# A minibinder against the helical face of an Acidobacteriota transcriptional regulator

The target was a transcriptional regulator from Acidobacteriota, possibly a single domain of the full protein. Its binding site was mostly helical, mixing aliphatic side chains with polar and positively charged ones.

Target sequence: MLHAIADPTRRRILQALKEKGACSIGKEVGLCACDIEQRVRLSQPTISHHMAILNKAGLVEARKQGQWMWYRRNEAALHELARNLRDEL

Starting sequence of the 72-residue minibinder: MKESKFALIIELYLIMGDDEEAEEEGIYVIKAYLKHMRKNGKSREEAYEYLKSVVDEEDRELLKRMFKRALS

Computed backbone of the complex, before any changes:
Amino acid sequence: MLHAIADPTRRRILQALKEKGACSIGKEVGLCACDIEQRVRLSQPTISHHMAILNKAGLVEARKQGQWMWYRRNEAALHELARNLRDEL
Amino acid sequence: MKESKFALIIELYLIMGDDEEAEEEGIYVIKAYLKHMRKNGKSREEAYEYLKSVVDEEDRELLKRMFKRALS
Repeated sequence: MLHAIADPTRRRILQALKEKGACSIGKEVGLCACDIEQRVRLSQPTISHHMAILNKAGLVEARKQGQWMWYRRNEAALHELARNLRDEL
Repeated sequence: MKESKFALIIELYLIMGDDEEAEEEGIYVIKAYLKHMRKNGKSREEAYEYLKSVVDEEDRELLKRMFKRALS
């Protein structure tokens, strides 16, 4: 879990995913891979790598929508992670 | 308790944004952070500058709001 959020780039990706209504393919929540690329200025292979790490940790959901990859945050998992870290204070 | 751990937790709450529960929880952590920094001889201004230096520029306005609320 901490490995997934230790990287500043993955935290920037999570930040980009909080914007409602920003999805170029009409999704209410989440972003397609091209939206993420424009926001964080990373190559698609690099984004795929980071999203796989976030998905394996349960922090993002990934779906294939036609020929597009679409991602959204798992808000409950993020809250739980933050609370678990807080409780270690 | 190390300031970098506080900063990570605070950043997670900033990333969650838009959620009043998350904002309230983040403010609680900022209060604990301020107590820790005071114990280590740091002013409120020094504590704020550290957080500002480690968070994403896009989060600075939300950080400022939450920090102000933690001081009130």

Initially, the binder's first helix lay against target Ile5, Arg11 and the stretch from Leu78 to Leu89, while its second and fourth helices supplied salt bridges. Every mutation was made in the binder, each design starting from the running best. All structures and outcomes here were computational predictions, judged at the interface, rather than measurements.

## The first helix and its charged flanks

With Tyr13→Trp and Glu21→Trp, the modelled interface deteriorated, and the starting design was retained. Trp13 rested on target Ala82 just as tyrosine had, while Trp21 exchanged a salt bridge to target Arg83 for packing against target His79. Two bulky indoles may have been awkward additions here, but their effects could not be separated.

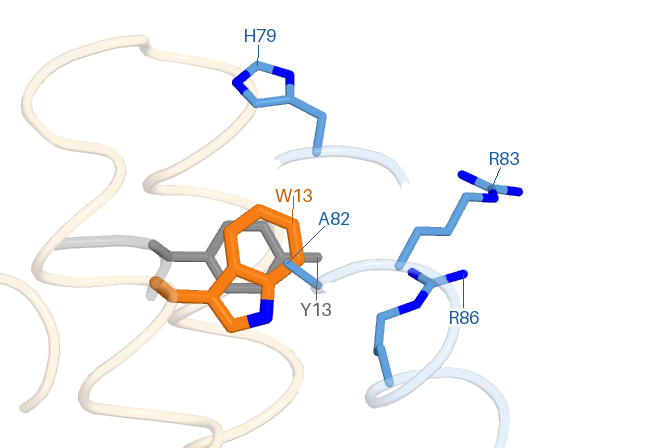
Tyr13→Trp, with the old side chain in gray, the new one in orange, and target His79, Ala82, Arg83 and Arg86 in blue. The close-ups each come from a single predicted structure, whose polar contacts are dashed; only those that persist from model to model count as bonds in the text.

Asp56→Leu and Asp59→Asn improved the modelled interface and were carried forward. Asp56 had only grazed target Arg12, whereas leucine lay against both Arg11 and Arg12 of the target, plausibly using the hydrocarbon stems of those arginines. Asn59 kept the hydrogen bond to target Gln15 but gave up the salt bridge to target Lys18.

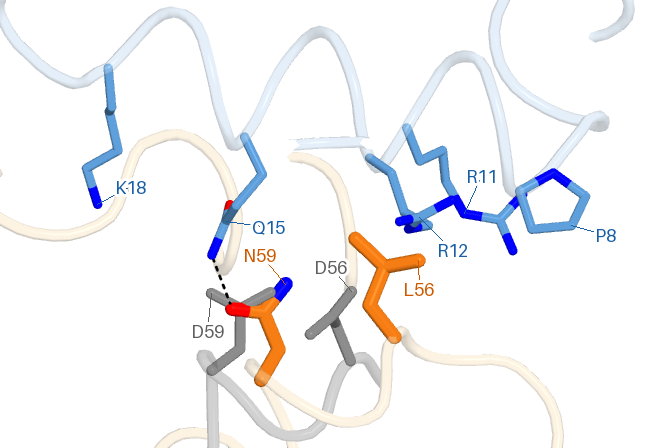
Asp56→Leu and Asp59→Asn beside target Pro8, Arg11, Arg12, Gln15 and Lys18.

After Ile15→Lys and Met16→Phe, the modelled interface deteriorated sharply, and both were discarded. The original pair had covered target Arg11, Leu14, Leu78 and His79, with a backbone hydrogen bond to target Arg73. Now the binder shifted: Lys15 reached target Gln15 and Glu19, and Phe16 merely brushed target Lys18. The new salt bridge to Glu19 apparently could not replace the lost packing.

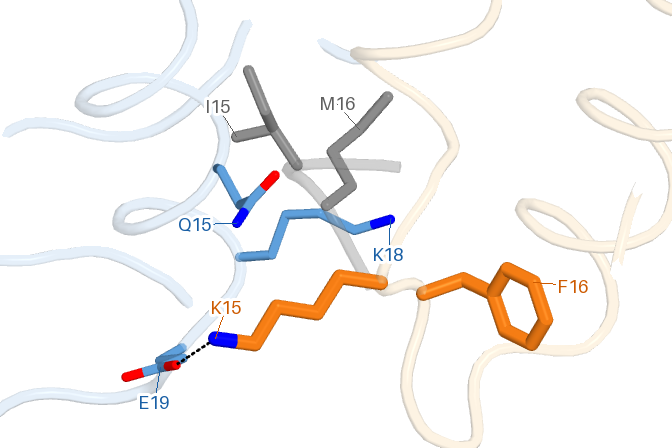
Ile15→Lys and Met16→Phe near target Gln15, Lys18 and Glu19, with the old binder laid onto the new pose.

The design carrying Ile9→Val and Lys35→Arg improved the modelled interface and became the running best. Valine preserved isoleucine's contacts with target Leu85 and Leu89 and added target Arg86, while binder Leu8 regained an earlier contact with target Ile5. Position 35 made no lasting contact in either form, so a better fit of the smaller valine seemed the likelier cause.

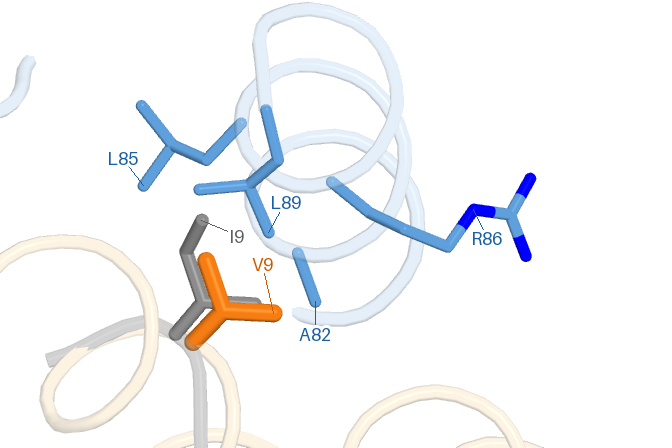
Ile9→Val among target Ala82, Leu85, Arg86 and Leu89.

Gly17→Arg with Val54→Ala left the modelled interface essentially unchanged, and neither was kept. Arg17 brought a positive charge near target Lys18, which glycine had scarcely reached, without evident net cost. Position 54 stayed at the fringe of target Arg11.

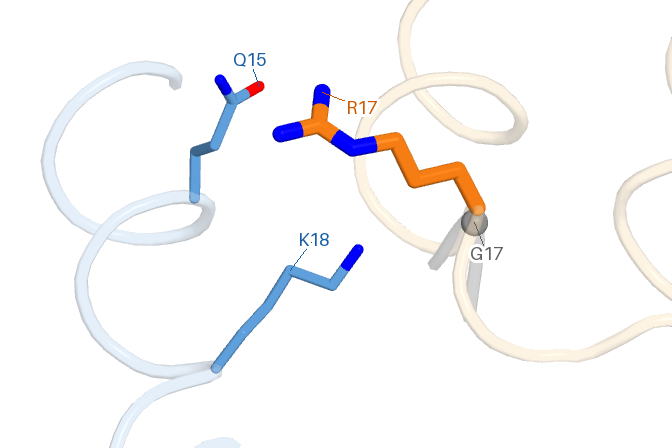
Gly17→Arg near target Gln15 and Lys18.

## The hydrophobic centre and the target's C-terminal end

Leu12→Ala and Leu56→Trp caused a large deterioration of the modelled interface and were dropped. Leu12 had spanned target Ile5, Leu81 and Ala82; alanine reached only the last, probably leaving a hydrophobic gap. Trp56 held on to target Arg12 but traded target Arg11 for Gln15, which may also have contributed.

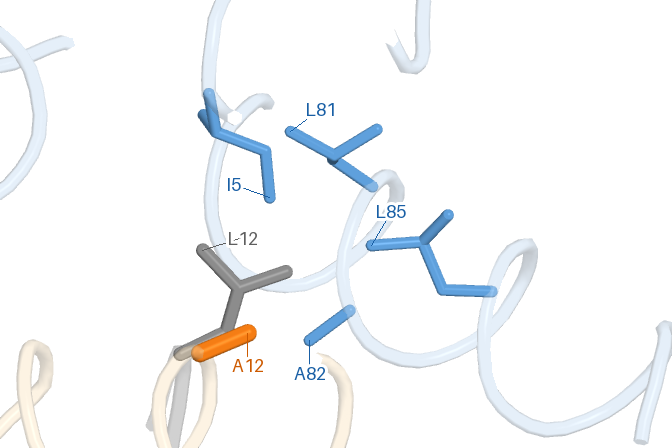
Leu12→Ala with target Ile5, Leu81, Ala82 and Leu85.

When Phe6→Leu was paired with Gly17→Gln, the modelled interface deteriorated severely, so the running best stood. Leu6 still touched target Leu89, and Gln17 gained a backbone hydrogen bond to target Lys18, but binder Val9 lost its hold on target Arg86 and Leu89. The aromatic ring may have helped seat this end of the helix.

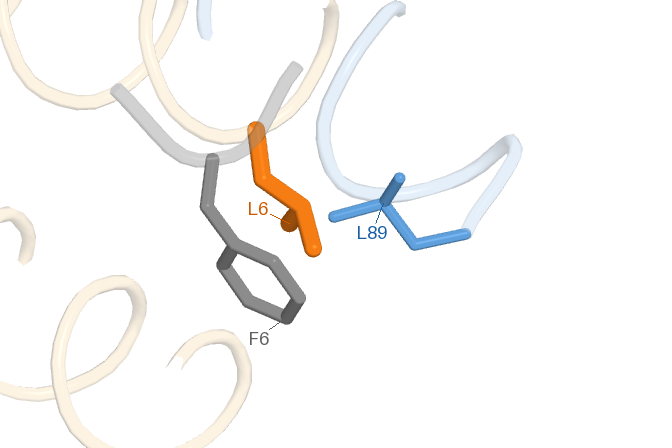
Phe6→Leu beside target Leu89.

Phe6→Trp and Asn59→Leu made little difference to the modelled interface and were not adopted. Tryptophan took over the contact with target Leu89, consistent with room for a larger ring. Leu59 replaced a hydrogen bond to target Gln15 with simple packing, suggesting that the bond was dispensable.

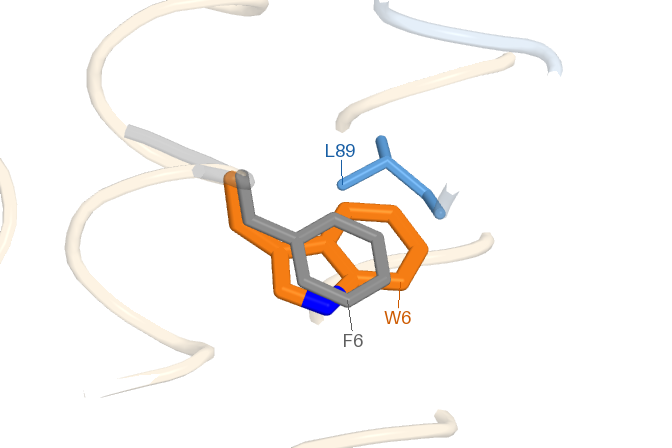
Phe6→Trp next to target Leu89.

With Lys5→His and Leu14→Gly, the modelled interface deteriorated greatly, and the design was set aside. His5 met target Leu2 and Leu85, where lysine had made only glancing contacts, but the binder moved and its Val9 lost target Arg86 and Leu89. Binder Leu14 had hardly engaged the target, so any harm from glycine may have come from destabilizing the helix.

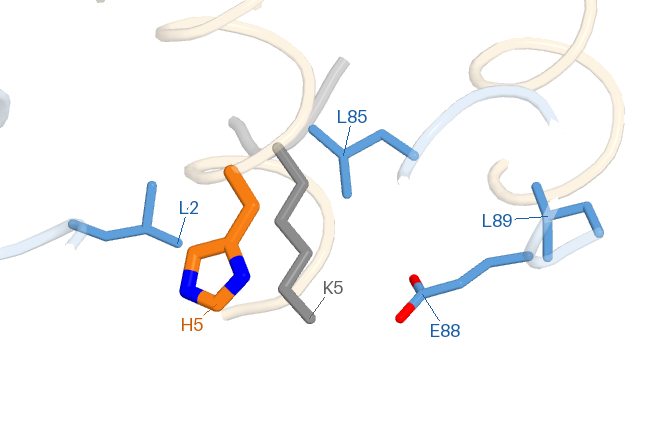
Lys5→His with target Leu2, Leu85, Glu88 and Leu89.

Tyr13→Leu and Ile15→Trp brought a steep deterioration of the modelled interface and were rejected. Leu13 nearly lost the contact that tyrosine had made with target Ala82. Trp15 still lay on target Arg11 and Leu14 and formed a hydrogen bond to target Gln15, but the backbone hydrogen bonds to target Lys18 and Arg73 disappeared. The indole was perhaps too large to let the helix end sit closely.

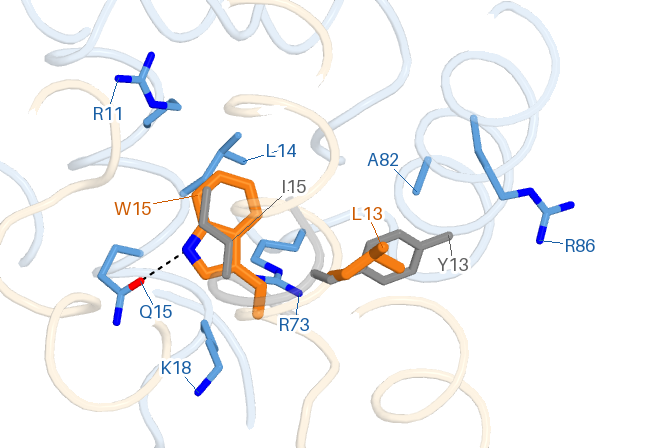
Ile15→Trp and Tyr13→Leu with target Arg11, Leu14, Gln15, Lys18, Arg73, Ala82 and Arg86.

## Around target Leu78 and His79

Met16→Leu together with Ala22→Tyr improved the modelled interface, giving a new running best. Leucine covered target Leu78 and His79 as methionine had, with a less flexible side chain. Tyr22 lay against target His79, which alanine had scarcely reached, and binder Glu25 gained a hydrogen bond to the same residue. Fuller enclosure of the histidine was a plausible explanation.

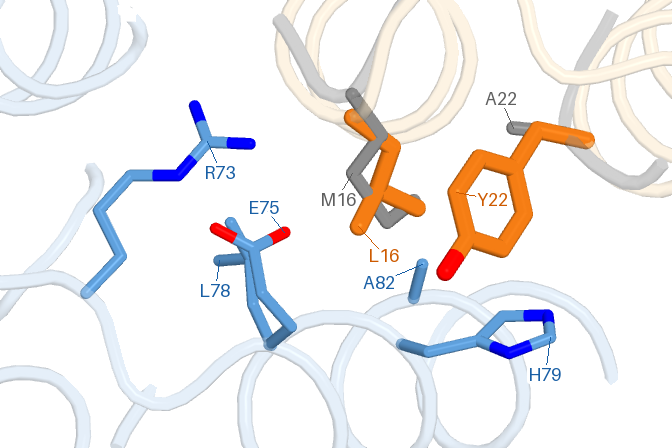
Met16→Leu and Ala22→Tyr around target Arg73, Glu75, Leu78, His79 and Ala82.

Following Lys5→Ile and Glu25→Phe, the modelled interface held level, and the running best was retained. Ile5 made fuller contact with target Leu89. Phe25 leaned on target Arg86 but surrendered glutamate's hydrogen bond to target His79 and salt bridge to target Arg83. The added packing may have balanced the polar losses.

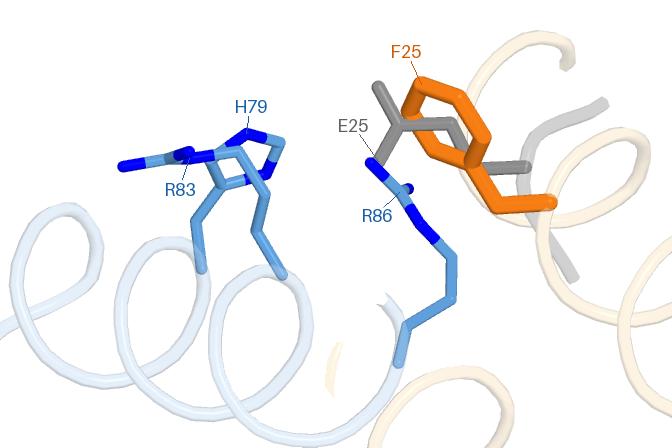
Glu25→Phe near target His79, Arg83 and Arg86.

Leu16→Asn and Leu56→Asp made the modelled interface deteriorate, so both leucines stayed. Asn16 remained against target Leu78 and His79 and even added hydrogen bonds to them. Asp56, however, gave up leucine's packing on target Arg11, Arg12 and Gln15. That loss, or the cost of stripping water from an amide at position 16, could have outweighed the new bonds.

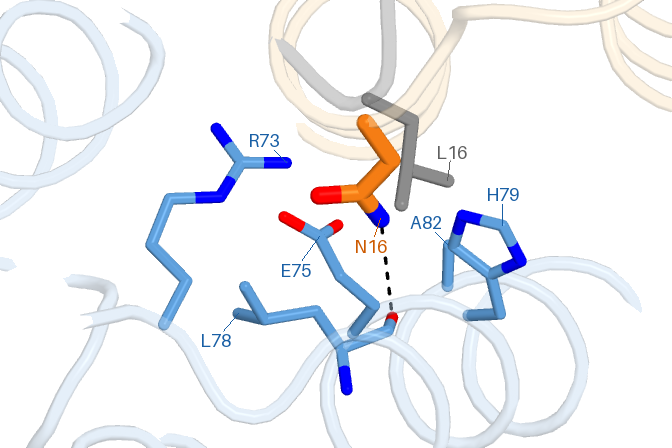
Leu16→Asn among target Arg73, Glu75, Leu78, His79 and Ala82.

The combination of Val9→Ala and Ile15→Leu left the modelled interface about the same and was not taken up. Ala9 kept only target Leu85, although binder Tyr28 picked up target Arg86. Leu15 exchanged target Leu14 for Gln15 while preserving the contact with target Arg11 and the backbone hydrogen bond to target Arg73. An aliphatic residue of isoleucine's size apparently sufficed.

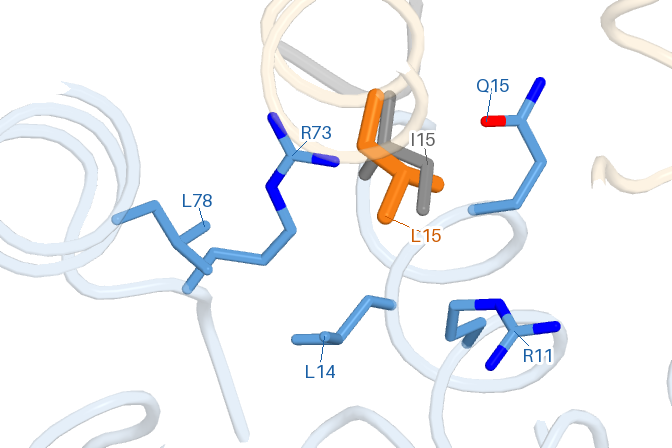
Ile15→Leu with target Arg11, Leu14, Gln15, Arg73 and Leu78.

Under Leu12→Val and Tyr22→Ala, the modelled interface deteriorated, and neither mutation was kept. Valine, like alanine before it, reached target Ala82 but not Ile5 or Leu81. Removing the tyrosine ring also took packing away from target His79. Either shortening could have been responsible.

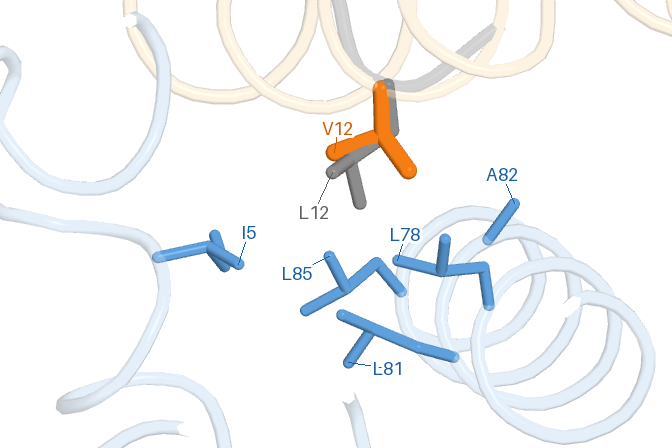
Leu12→Val with target Ile5, Leu78, Leu81, Ala82 and Leu85.

## The rim of the site

Glu21→Leu and Asn59→Ala had no appreciable effect on the modelled interface, and the running best stood. Leu21 settled against target His79 in place of the salt bridge to target Arg83, while Ala59 lost the hydrogen bond to target Gln15. Such polar links compete with water, which may be why they seemed expendable.

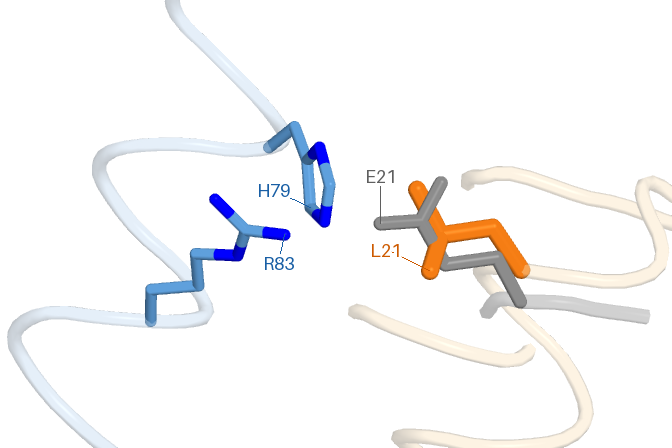
Glu21→Leu beside target His79 and Arg83.

With Glu25→Arg and Leu56→Ile, the modelled interface was much as before, and the pair was left behind. Arg25 lost glutamate's bonds to target His79 and Arg83 and sat near the like charge of target Arg86. Ile56 kept leucine's partners and added target Pro8. Either the effects offset each other or both were small.

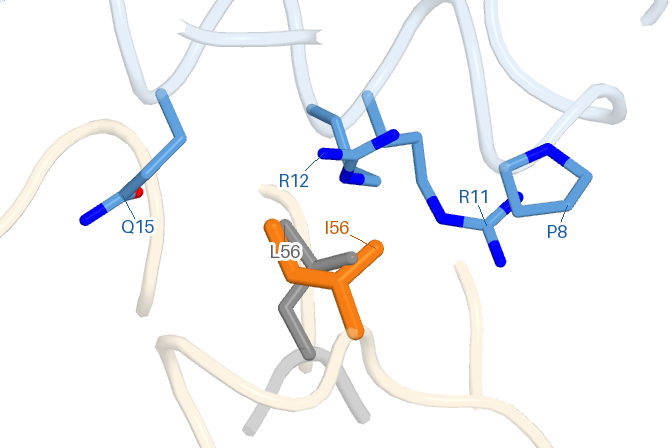
Leu56→Ile with target Pro8, Arg11, Arg12 and Gln15.

Phe6→Tyr and Leu14→Phe produced a comparable modelled interface and did not displace the running best. Tyrosine maintained the aromatic contact with target Leu89. Binder Phe14 only skimmed target Lys18, much as leucine had, so its ring seemed to find little to cover.

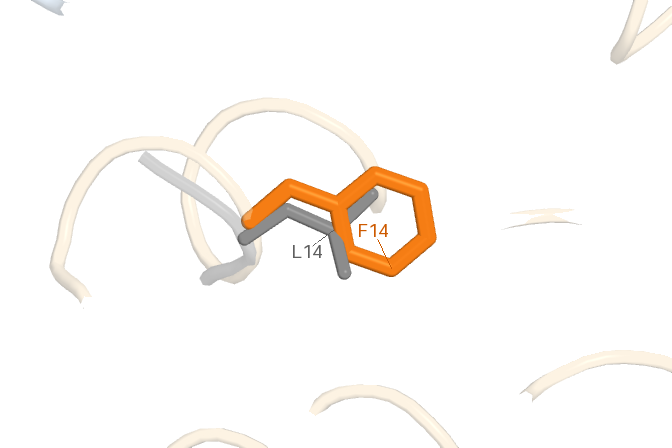
Leu14→Phe in the binder, with no target residue close enough to be drawn.

## The interface as a whole

The best design overall carried Ile9→Val, Met16→Leu, Ala22→Tyr, Lys35→Arg, Asp56→Leu and Asp59→Asn. Its modelled interface improved greatly on the starting one and was predicted with confidence.

Final sequence: MKESKFALVIELYLILGDDEEYEEEGIYVIKAYLRHMRKNGKSREEAYEYLKSVVLEENRELLKRMFKRALS

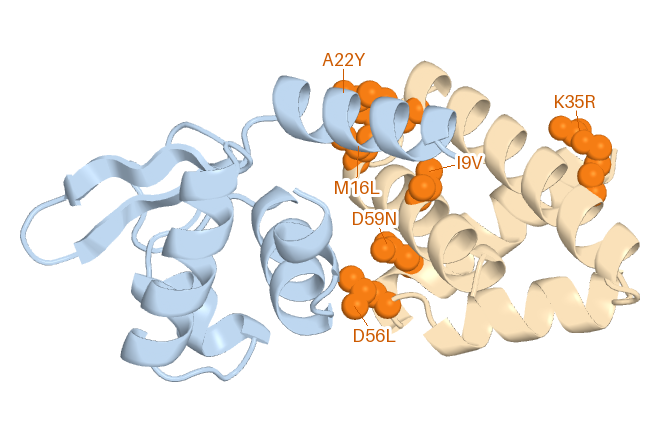
The final complex, with the target in pale blue, the binder in pale orange and the side chains that differ from the start as orange spheres.

Because mutations came in pairs, preferences at single positions remained inferences. The predictions favored an aliphatic core on the binder's first helix: leucine at 12 to span target Ile5, Leu81 and Ala82, isoleucine or leucine at 15 against target Arg11, and leucine at 16 over target Leu78 and His79. A compact residue such as valine suited position 9, beside target Leu85.

Around that core, they favored an aromatic ring at binder position 6 for target Leu89, tyrosines at 13 and 22 for target Ala82 and His79, and leucine or isoleucine at 56 against target Arg11 and Arg12. Binder positions 21, 25 and 59 tolerated the loss of their polar bonds.

The predictions argued against shortening binder position 12, placing lysine or tryptophan at 15, phenylalanine or asparagine at 16, or glycine at 14. Aspartate at 56 was also disfavored despite the nearby arginines, which appeared better served there by hydrophobic packing than by an opposite charge.